# Shaping a Minibinder for a Burkholderiaceae DUF6916 Protein

The target is a DUF6916 domain-containing protein from Burkholderiaceae, and the sequence used here may represent one domain of it.

Target sequence: MLSIPTHAELLEAIGQRFAFGTADGQTVDTVLVHAPSGIPMNERFVCYSATFELPAGVHLPQAVYRIGSPSGRAWDLLATPTRPTDDGRATLTVVVHSHADELANAAGSRNIT

Starting sequence of the 73-residue minibinder: ISPELRQKLKNIAMRIAREESGGRASQEDVEMVADWSVDMIAEVTYGLENYSDEEQYELVRNFIKQNPGSYLQ

Structure prediction before any mutation:
């Protein structure tokens, strides 16, 4: 089981709900709205991000959250508040920066373009 | 962010990157990790200049530990 989501998994899940679990046991439903490629530190790494839209009126601080995917996978990832949507909903963004070799074991990552 | 805030965060990031590498990383690698991390944090984080000193430190620390800190050589 990978400790991070794959970029392909995030791209396929755009528009779907992810559950953010807080340290005090609350759960907040979010919608994954964007998962762009980023610029890695060097060529040995890959970088991408995932931006999650919060429900109206809900705000969450930067923290490590347990993030549950619609397929039942879960990860503990740092998320930080990003620019709100045009309609004023708060967002959180997770940045993934990982060694390319770590992702190579999910053989489809290298073959998906 | 302001140049002053960027340099403050970069200094924090370099300290954390050295700690994560156990002191083994070169100054060049430490600066590379710090510059990348601060640029990414500044790009994604809304309202960063309004964070307290403690919040800024924890963000930089958690970001490096999660992302490039374990890969320093």

The target's site spans strands bearing Phe45, Cys47, Leu78, Thr80, Pro81, Thr93, Val95 and His97. Its loops contribute Ile39 through Asn42, Gln62, and Thr82 through Pro84. The binder meets this surface with helices 2 and 3 and the loop between them.

All structures and binding outcomes here are predictions from modelled interfaces, with nothing measured. Each variant makes substitutions in the best binder so far, called the parent sequence, and is compared with it.

## p.Val44Leu, p.Phe63Glu and p.Pro68Phe

In the starting binder, Val44 on helix 2 rests against target Val95. On helix 3, Phe63 touches target Leu78 and Val95, and Pro68 meets Met41.

Predicted affinity increases, and this variant becomes the parent sequence. Leu44 reaches target Thr80, Thr82 and Thr93 as well as Val95, Glu63 hydrogen-bonds to Thr80, and Phe68 spans Met41 and His97. Broader nonpolar coverage and the new bond may both contribute.

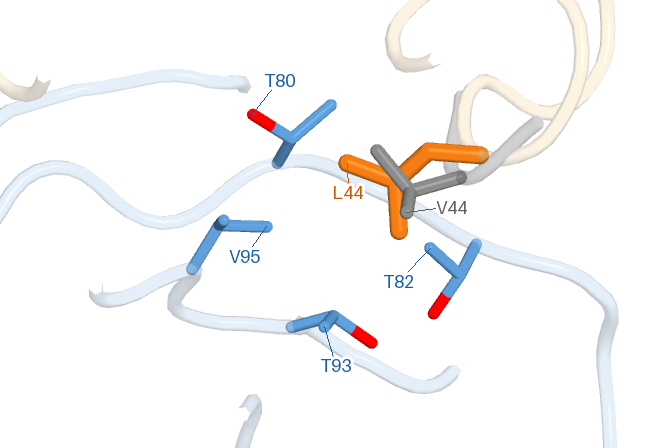
Binder p.Val44Leu is shown with the old side chain in gray, the new one in orange, and target Thr80, Thr82, Thr93 and Val95 in blue. These views use one predicted model apiece and draw its polar contacts as dashes; the text follows the consensus of the predictions, so the two can differ.

## p.Trp36Tyr, p.Tyr46Trp and p.Phe68Leu

Binder Trp36, on helix 2, hydrogen-bonds to the target's Ile39 backbone and lies against Met41, Cys47 and His97. Loop residue Tyr46 bonds backbone to backbone with target Pro81 and covers Thr82 through Pro84. Phe68 touches target Met41 and His97.

The parent sequence stays, because predicted affinity decreases. Tyr36 keeps the hydrogen bond but trades target Cys47 for packing against Ile39 and Pro40, while Trp46 and Leu68 keep their predecessors' partners. Leucine may fit less well than a flat ring, though the contacts do not settle the cause.

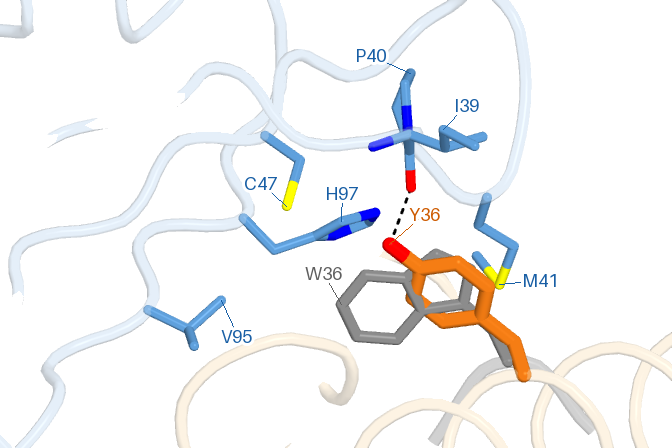
Binder p.Trp36Tyr appears beside target Ile39, Pro40, Met41, Cys47 and His97.

## p.Trp36Tyr, p.Tyr46Trp and p.Glu63Phe

The same aromatic exchanges, beside the target's Met41 and Arg83 loops, now accompany replacement of binder Glu63, which touches target Leu78 and bonds to Thr80.

Predicted affinity is essentially unchanged, and the parent sequence is retained. Tyr36 and Trp46 preserve the bonds to the target backbone, while Phe63 exchanges the Thr80 bond for contact with Val95. The contrast with the previous variant suggests that losing Phe68 is costly, although the two also differ at position 63.

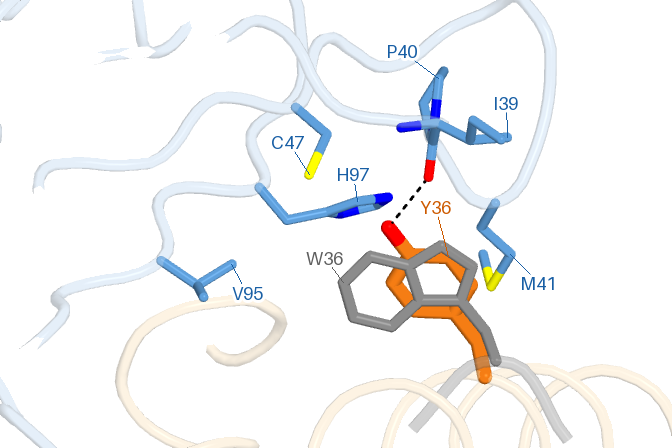
Target Ile39, Pro40, Met41 and His97 are drawn around binder p.Trp36Tyr.

## p.Val33Leu, p.Leu44Tyr and p.Tyr51Phe

On binder helix 2, Val33 contacts target Met41, and Leu44 sits among Thr80, Thr82, Thr93 and Val95. Loop residue Tyr51 only grazes target Pro81.

This combination decreases predicted affinity and is set aside. Leu33 scarcely reaches target Met41, Tyr44 loses Thr80, and Phe51 has no stable partner. The larger side chains at 33 and 44 plausibly fit their spaces less well.

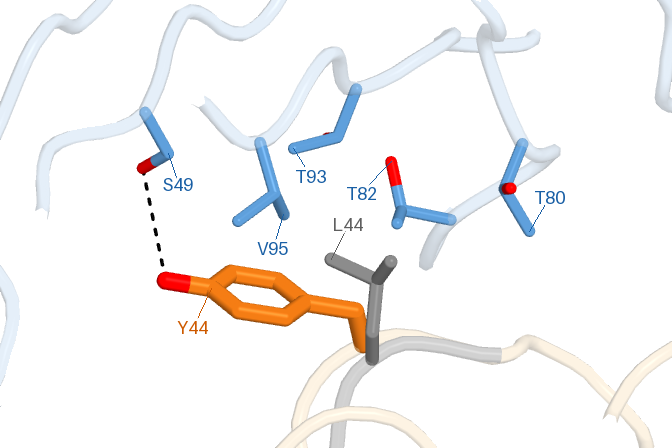
Binder p.Leu44Tyr is shown with target Ser49, Thr80, Thr82, Thr93 and Val95.

## p.Trp36Ile, p.Gln66Tyr and p.Asn67Ile

Binder Trp36 bonds to the target's Ile39 backbone and covers Met41, Cys47 and His97. On helix 3, Gln66 touches target Leu78, and Asn67 touches His97.

Predicted affinity decreases sharply, so the parent sequence stands. Ile36 retains only target Met41. Tyr66 gains bonds to the target backbone at Asp76 and Leu78, and Ile67 adds Val95, but binder Asn62 and Glu63 lose their packing against Leu78. The additions probably cannot replace tryptophan's broad ring and hydrogen-bond donor.

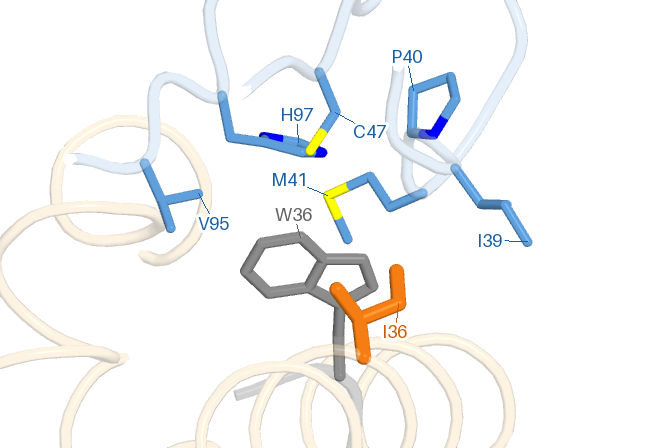
Binder p.Trp36Ile appears with target Ile39, Met41, Cys47 and His97.

## p.Tyr46Lys, p.Gln66Ala and p.Asn67Gln

Binder Tyr46 lies along target Pro81 through Pro84, while Gln66 and Asn67 meet target Leu78 and His97, respectively.

A decrease in predicted affinity leaves the parent sequence in place. Ala66 still touches target Leu78, and Gln67 bonds to the backbone of Val95 and His97. Lys46, however, merely brushes target Pro84. Lost loop contacts and a positive charge near target Arg83 are likely liabilities.

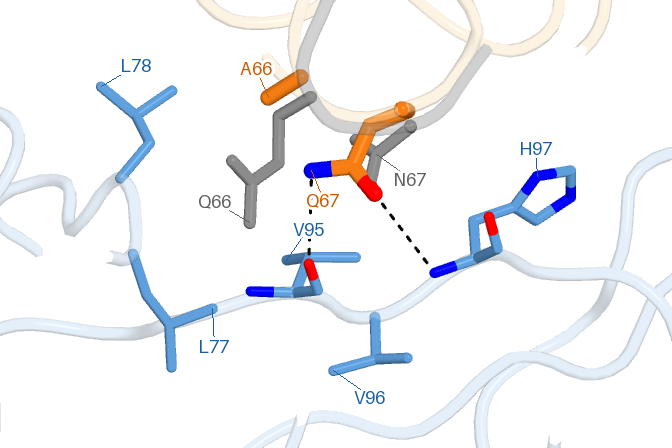
Binder p.Asn67Gln and p.Gln66Ala are shown with target Leu78, Val95 and His97.

## p.Met40Leu, p.Thr45Val and p.Gln66Ala

Met40, on binder helix 2, makes only glancing contact with target Val95. Loop residue Thr45 rests on target Thr80, and Gln66 on Leu78.

Here predicted affinity increases, and all three substitutions are carried forward. Leu40 settles against target Val95, Ala66 keeps Leu78, and Val45 lightly touches Thr80 and Pro81. Better hydrophobic packing at Val95 may outweigh the losses, which include binder Tyr46's backbone bond to target Pro81.

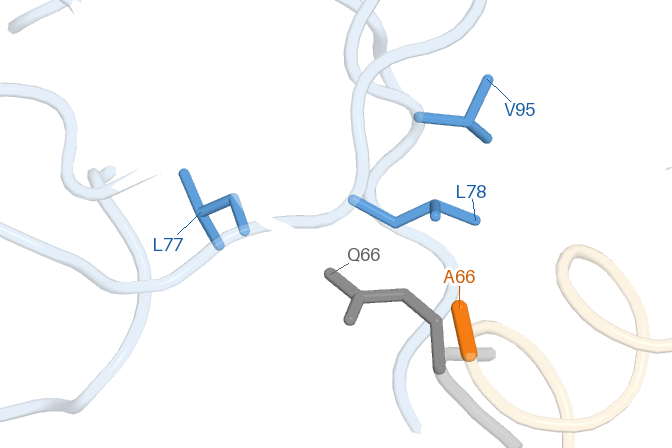
Target Leu77, Leu78 and Val95 are drawn beside binder p.Gln66Ala.

## p.Ala17Val, p.Tyr46Asp and p.Glu58Gln

Ala17, on binder helix 1, has no persistent target contact. Tyr46 now leans on target Arg83 and Pro84, and Glu58 on helix 3 skims Gln62.

The variant increases predicted affinity and becomes the parent sequence. Asp46 forms a salt bridge with target Arg83, while Val17 stays off the interface and Gln58 remains marginal. Charge pairing is the most evident explanation, though the other substitutions could act indirectly.

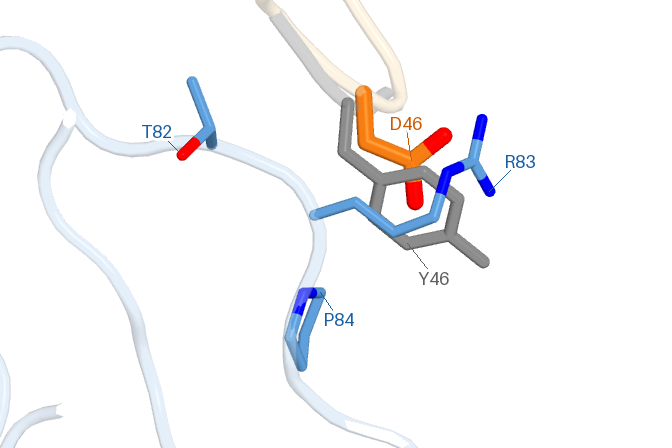
Binder p.Tyr46Asp appears with target Thr82, Arg83 and Pro84.

## p.Asn62Phe, p.Asn67Tyr and p.Phe68Val

Along binder helix 3, Asn62 hydrogen-bonds to target Gln62 and touches Leu78. Asn67 bonds through its backbone to target His97, and Phe68 contacts Met41, Phe45 and His97.

Predicted affinity decreases greatly, and the variant is dropped. The model cannot place this binder reliably, so its contacts cannot be read. Crowding from two new rings, together with removal of Phe68, is one possible cause.

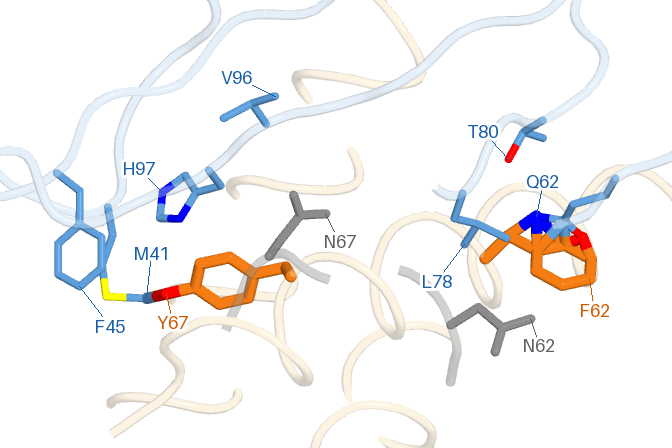
Binder p.Asn67Tyr and p.Asn62Phe are shown with target Gln62, Leu78, Thr80 and His97.

## p.Met32Val, p.Trp36Tyr and p.Phe68Gly

Binder Met32, on helix 2, grazes target Met41. Trp36 and Phe68 both lie against target Met41 and His97, with Trp36 also bonding to Ile39.

A large decrease in predicted affinity follows, and the parent sequence is kept. Val32 contacts target Met41 and Tyr36 retains the Ile39 bond, but Gly68 makes no lasting contact, and binder Glu63 loses target Leu78 and Thr80. Glycine removes the ring and may also loosen helix 3.

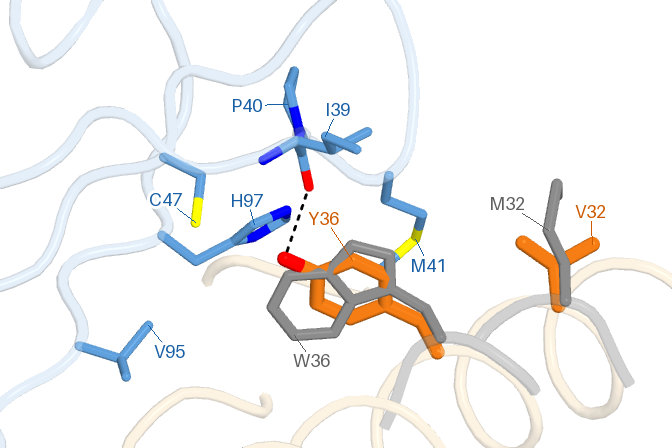
Binder p.Trp36Tyr and p.Met32Val appear beside target Ile39, Pro40, Met41 and His97.

## p.Met32Ile, p.Phe68Tyr and p.Tyr71Met

These binder positions surround target Met41. Met32 brushes it, while Phe68 and its helix 3 neighbor Tyr71 contact both it and target Phe45. Phe68 also reaches His97.

Predicted affinity decreases markedly, and nothing is carried forward. Ile32 and Met71 both engage target Met41, and Met71 also covers Phe45 and His97, yet Tyr68 has no stable contact. Its added hydroxyl may be hard to accommodate in this largely nonpolar patch.

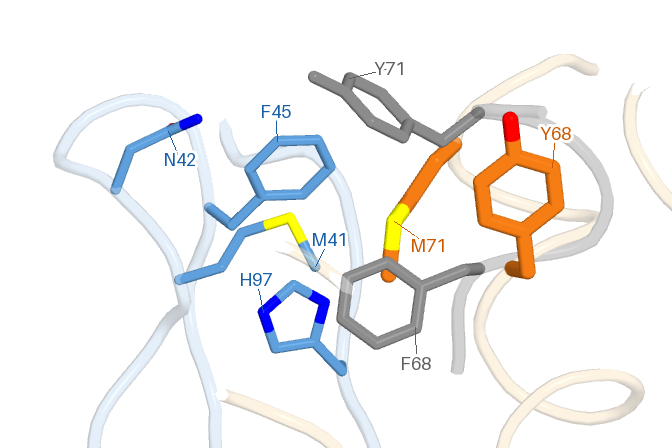
Binder p.Tyr71Met and p.Phe68Tyr are shown with target Met41, Asn42, Phe45 and His97.

## p.Glu63Phe, p.Ala66Gln and p.Phe68Ala

Binder Glu63 bonds to target Thr80 and shares Leu78 with Ala66. Phe68 sits against target Met41, Phe45 and His97.

The parent sequence remains, as predicted affinity decreases steeply. Gln66 gains a bond to the target's Leu78 backbone, but Phe63 touches only Val95, and Ala68 hardly reaches Met41. Losing both the ring at 68 and the Thr80 bond probably outweighs the gain.

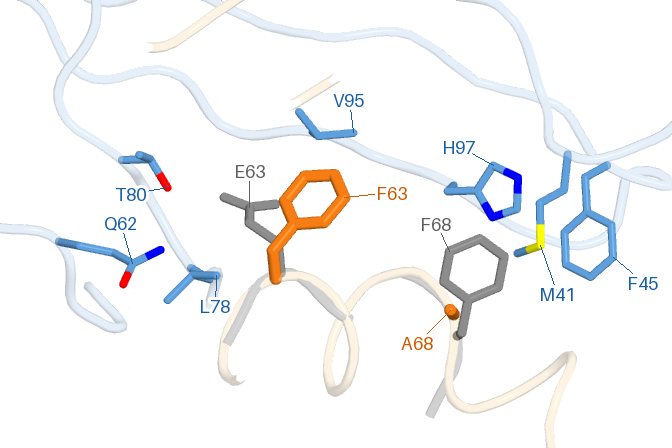
Binder p.Glu63Phe and p.Phe68Ala appear with target Met41, Phe45, Thr80, Val95 and His97.

## p.Met32Lys, p.Asp46Lys and p.Glu63Phe

Binder Met32 lightly touches target Met41, Asp46 pairs with Arg83, and Glu63 engages Leu78 and Thr80.

These substitutions decrease predicted affinity and are not kept. Lys32 remains peripheral, Lys46 only skims target Arg83 and Pro84, and Phe63 shifts to Val95. Replacing a salt bridge with like charges is a probable cost, as is the missing Thr80 bond.

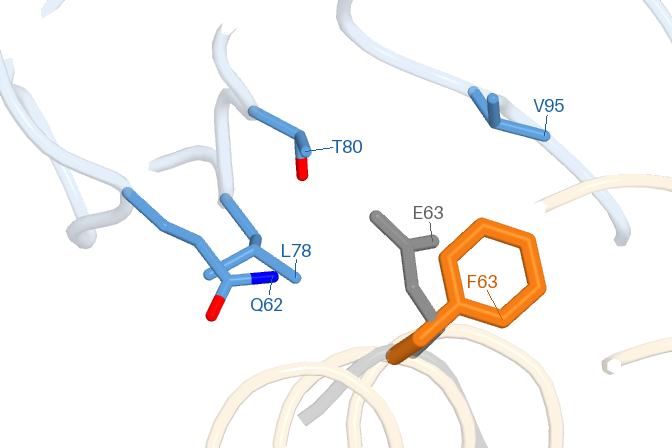
Target Gln62, Leu78, Thr80 and Val95 are drawn around binder p.Glu63Phe.

## p.Met32Tyr, p.Ala66Thr and p.Asn67Ala

Binder Met32 sits at the fringe of target Met41, and Ala66 rests on Leu78. Asn67 both touches and hydrogen-bonds to target His97.

Predicted affinity decreases substantially, leaving the parent sequence as it is. No dependable bound arrangement emerges, so contacts cannot explain the loss or assign it to one substitution.

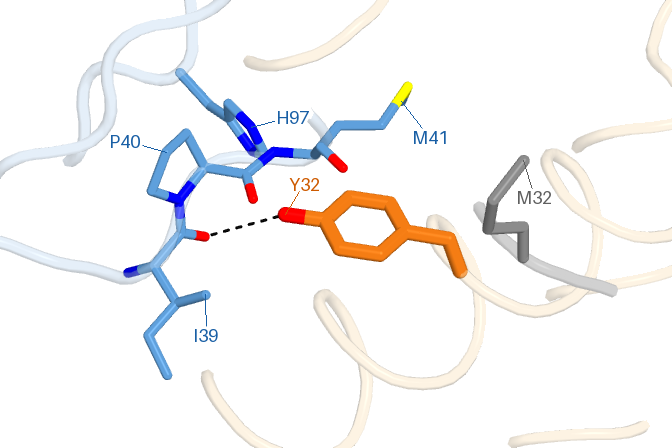
Binder p.Met32Tyr is shown with target Ile39, Pro40, Met41 and His97.

## p.Asp46Glu and p.Glu63Arg

Binder Asp46 forms the salt bridge to target Arg83, while Glu63 lies against Leu78 and bonds to Thr80.

With this pair, predicted affinity increases, and both enter the parent sequence. Glu46 preserves the salt bridge, and Arg63 keeps the Thr80 bond despite the reversed charge, suggesting that hydrogen bonding matters more there than a negative charge. Binder Trp36 gains contact with target Val95, Leu44 regains Thr80, and Asn67 bonds to the Val95 backbone, while contacts with target Gln62 fade. The longer side chains may let the binder sit more closely on the strands.

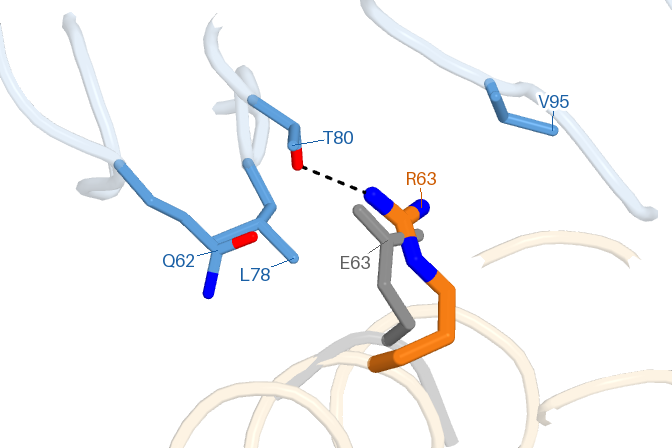
Binder p.Glu63Arg appears with target Gln62, Leu78, Thr80 and Val95.

## p.Leu44Val, p.Glu46Asp and p.Arg63Phe

Binder Leu44 covers target Thr80, Thr82 and Thr93, Glu46 pairs with Arg83, and Arg63 bonds to Thr80.

The result is a large decrease in predicted affinity, and the variant is discarded. Val44 reaches only target Thr82, Asp46 touches Arg83 without a salt bridge, and Phe63 meets Thr80 and Val95 without a hydrogen bond. Because aspartate forms the bridge in an earlier parent sequence, its reach probably depends on how neighboring residues seat the binder.

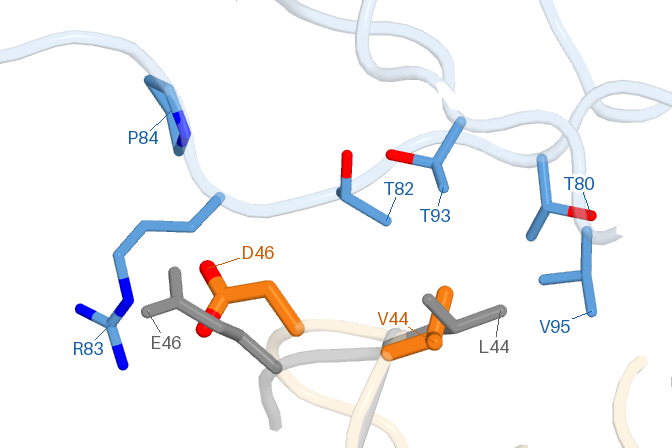
Binder p.Leu44Val and p.Glu46Asp are shown with target Thr80, Thr82, Arg83 and Thr93.

## p.Met32Ala, p.Asn67His and p.Phe68Val

Binder Met32 now rests against target Met41. Asn67 bonds to the target's Val95 backbone and touches His97, and Phe68 spans Met41 and His97.

Predicted affinity decreases strongly, and the parent sequence is retained. Ala32 and Val68 lose stable contact, and His67 touches target Val95 and His97 without the backbone bond. Reduced coverage of Met41 and the missing bond are the likely causes.

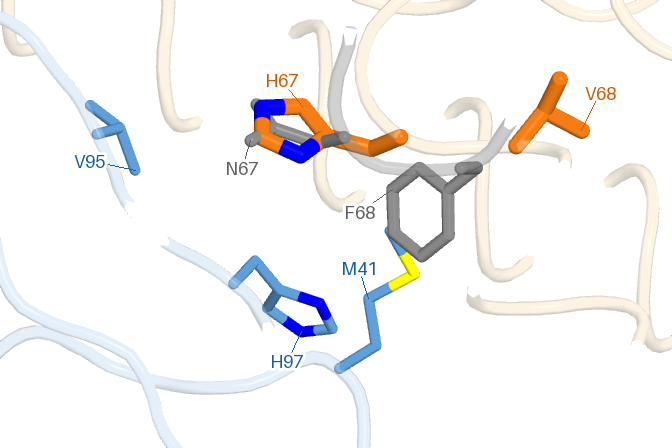
Binder p.Asn67His and p.Phe68Val appear beside target Met41, Val95 and His97.

## The resulting binder

The best design overall carries p.Ala17Val, p.Met40Leu, p.Val44Leu, p.Thr45Val, p.Tyr46Glu, p.Glu58Gln, p.Phe63Arg, p.Gln66Ala and p.Pro68Phe. Its predicted affinity is far higher than that of the starting binder, and its interface is modelled with confidence.

Final sequence: ISPELRQKLKNIAMRIVREESGGRASQEDVEMVADWSVDLIAELVEGLENYSDEEQYQLVRNRIKANFGSYLQ

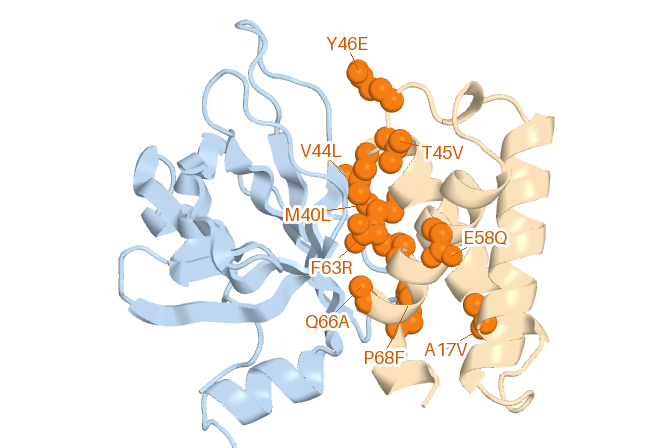
The final complex shows the target in pale blue and the binder in pale orange, with side chains that differ from the start as orange spheres.

## What this target wants from a binder

The predictions favor nonpolar coverage of target Met41, Phe45 and His97, shared among binder Met32, Val33, Trp36, Phe68 and Tyr71. Every variant that replaces Phe68 has lower predicted affinity, even with tyrosine, although substitutions always come in groups and individual preferences remain inferences. Position 36 appears to need an aromatic ring that can donate a hydrogen bond to the target's Ile39 backbone, with tyrosine tolerated in one combination.

Over the strands, the models favor leucine at binder position 40 against target Val95, and at 44 against Thr80, Thr82 and Thr93. Alanine at 66 suffices for target Leu78. The preferred polar groups are an acid at 46 for target Arg83, a long hydrogen-bonding side chain at 63 for Thr80, and asparagine at 67 beside Val95 and His97.

The predictions argue against small residues or tyrosine at binder position 68, isoleucine at 36, valine or tyrosine at 44, and lysine at 46. Extra hydrogen bonds from positions 66 and 67 do not rescue predicted affinity in variants that give up the main contacts at 36, 46 or 68.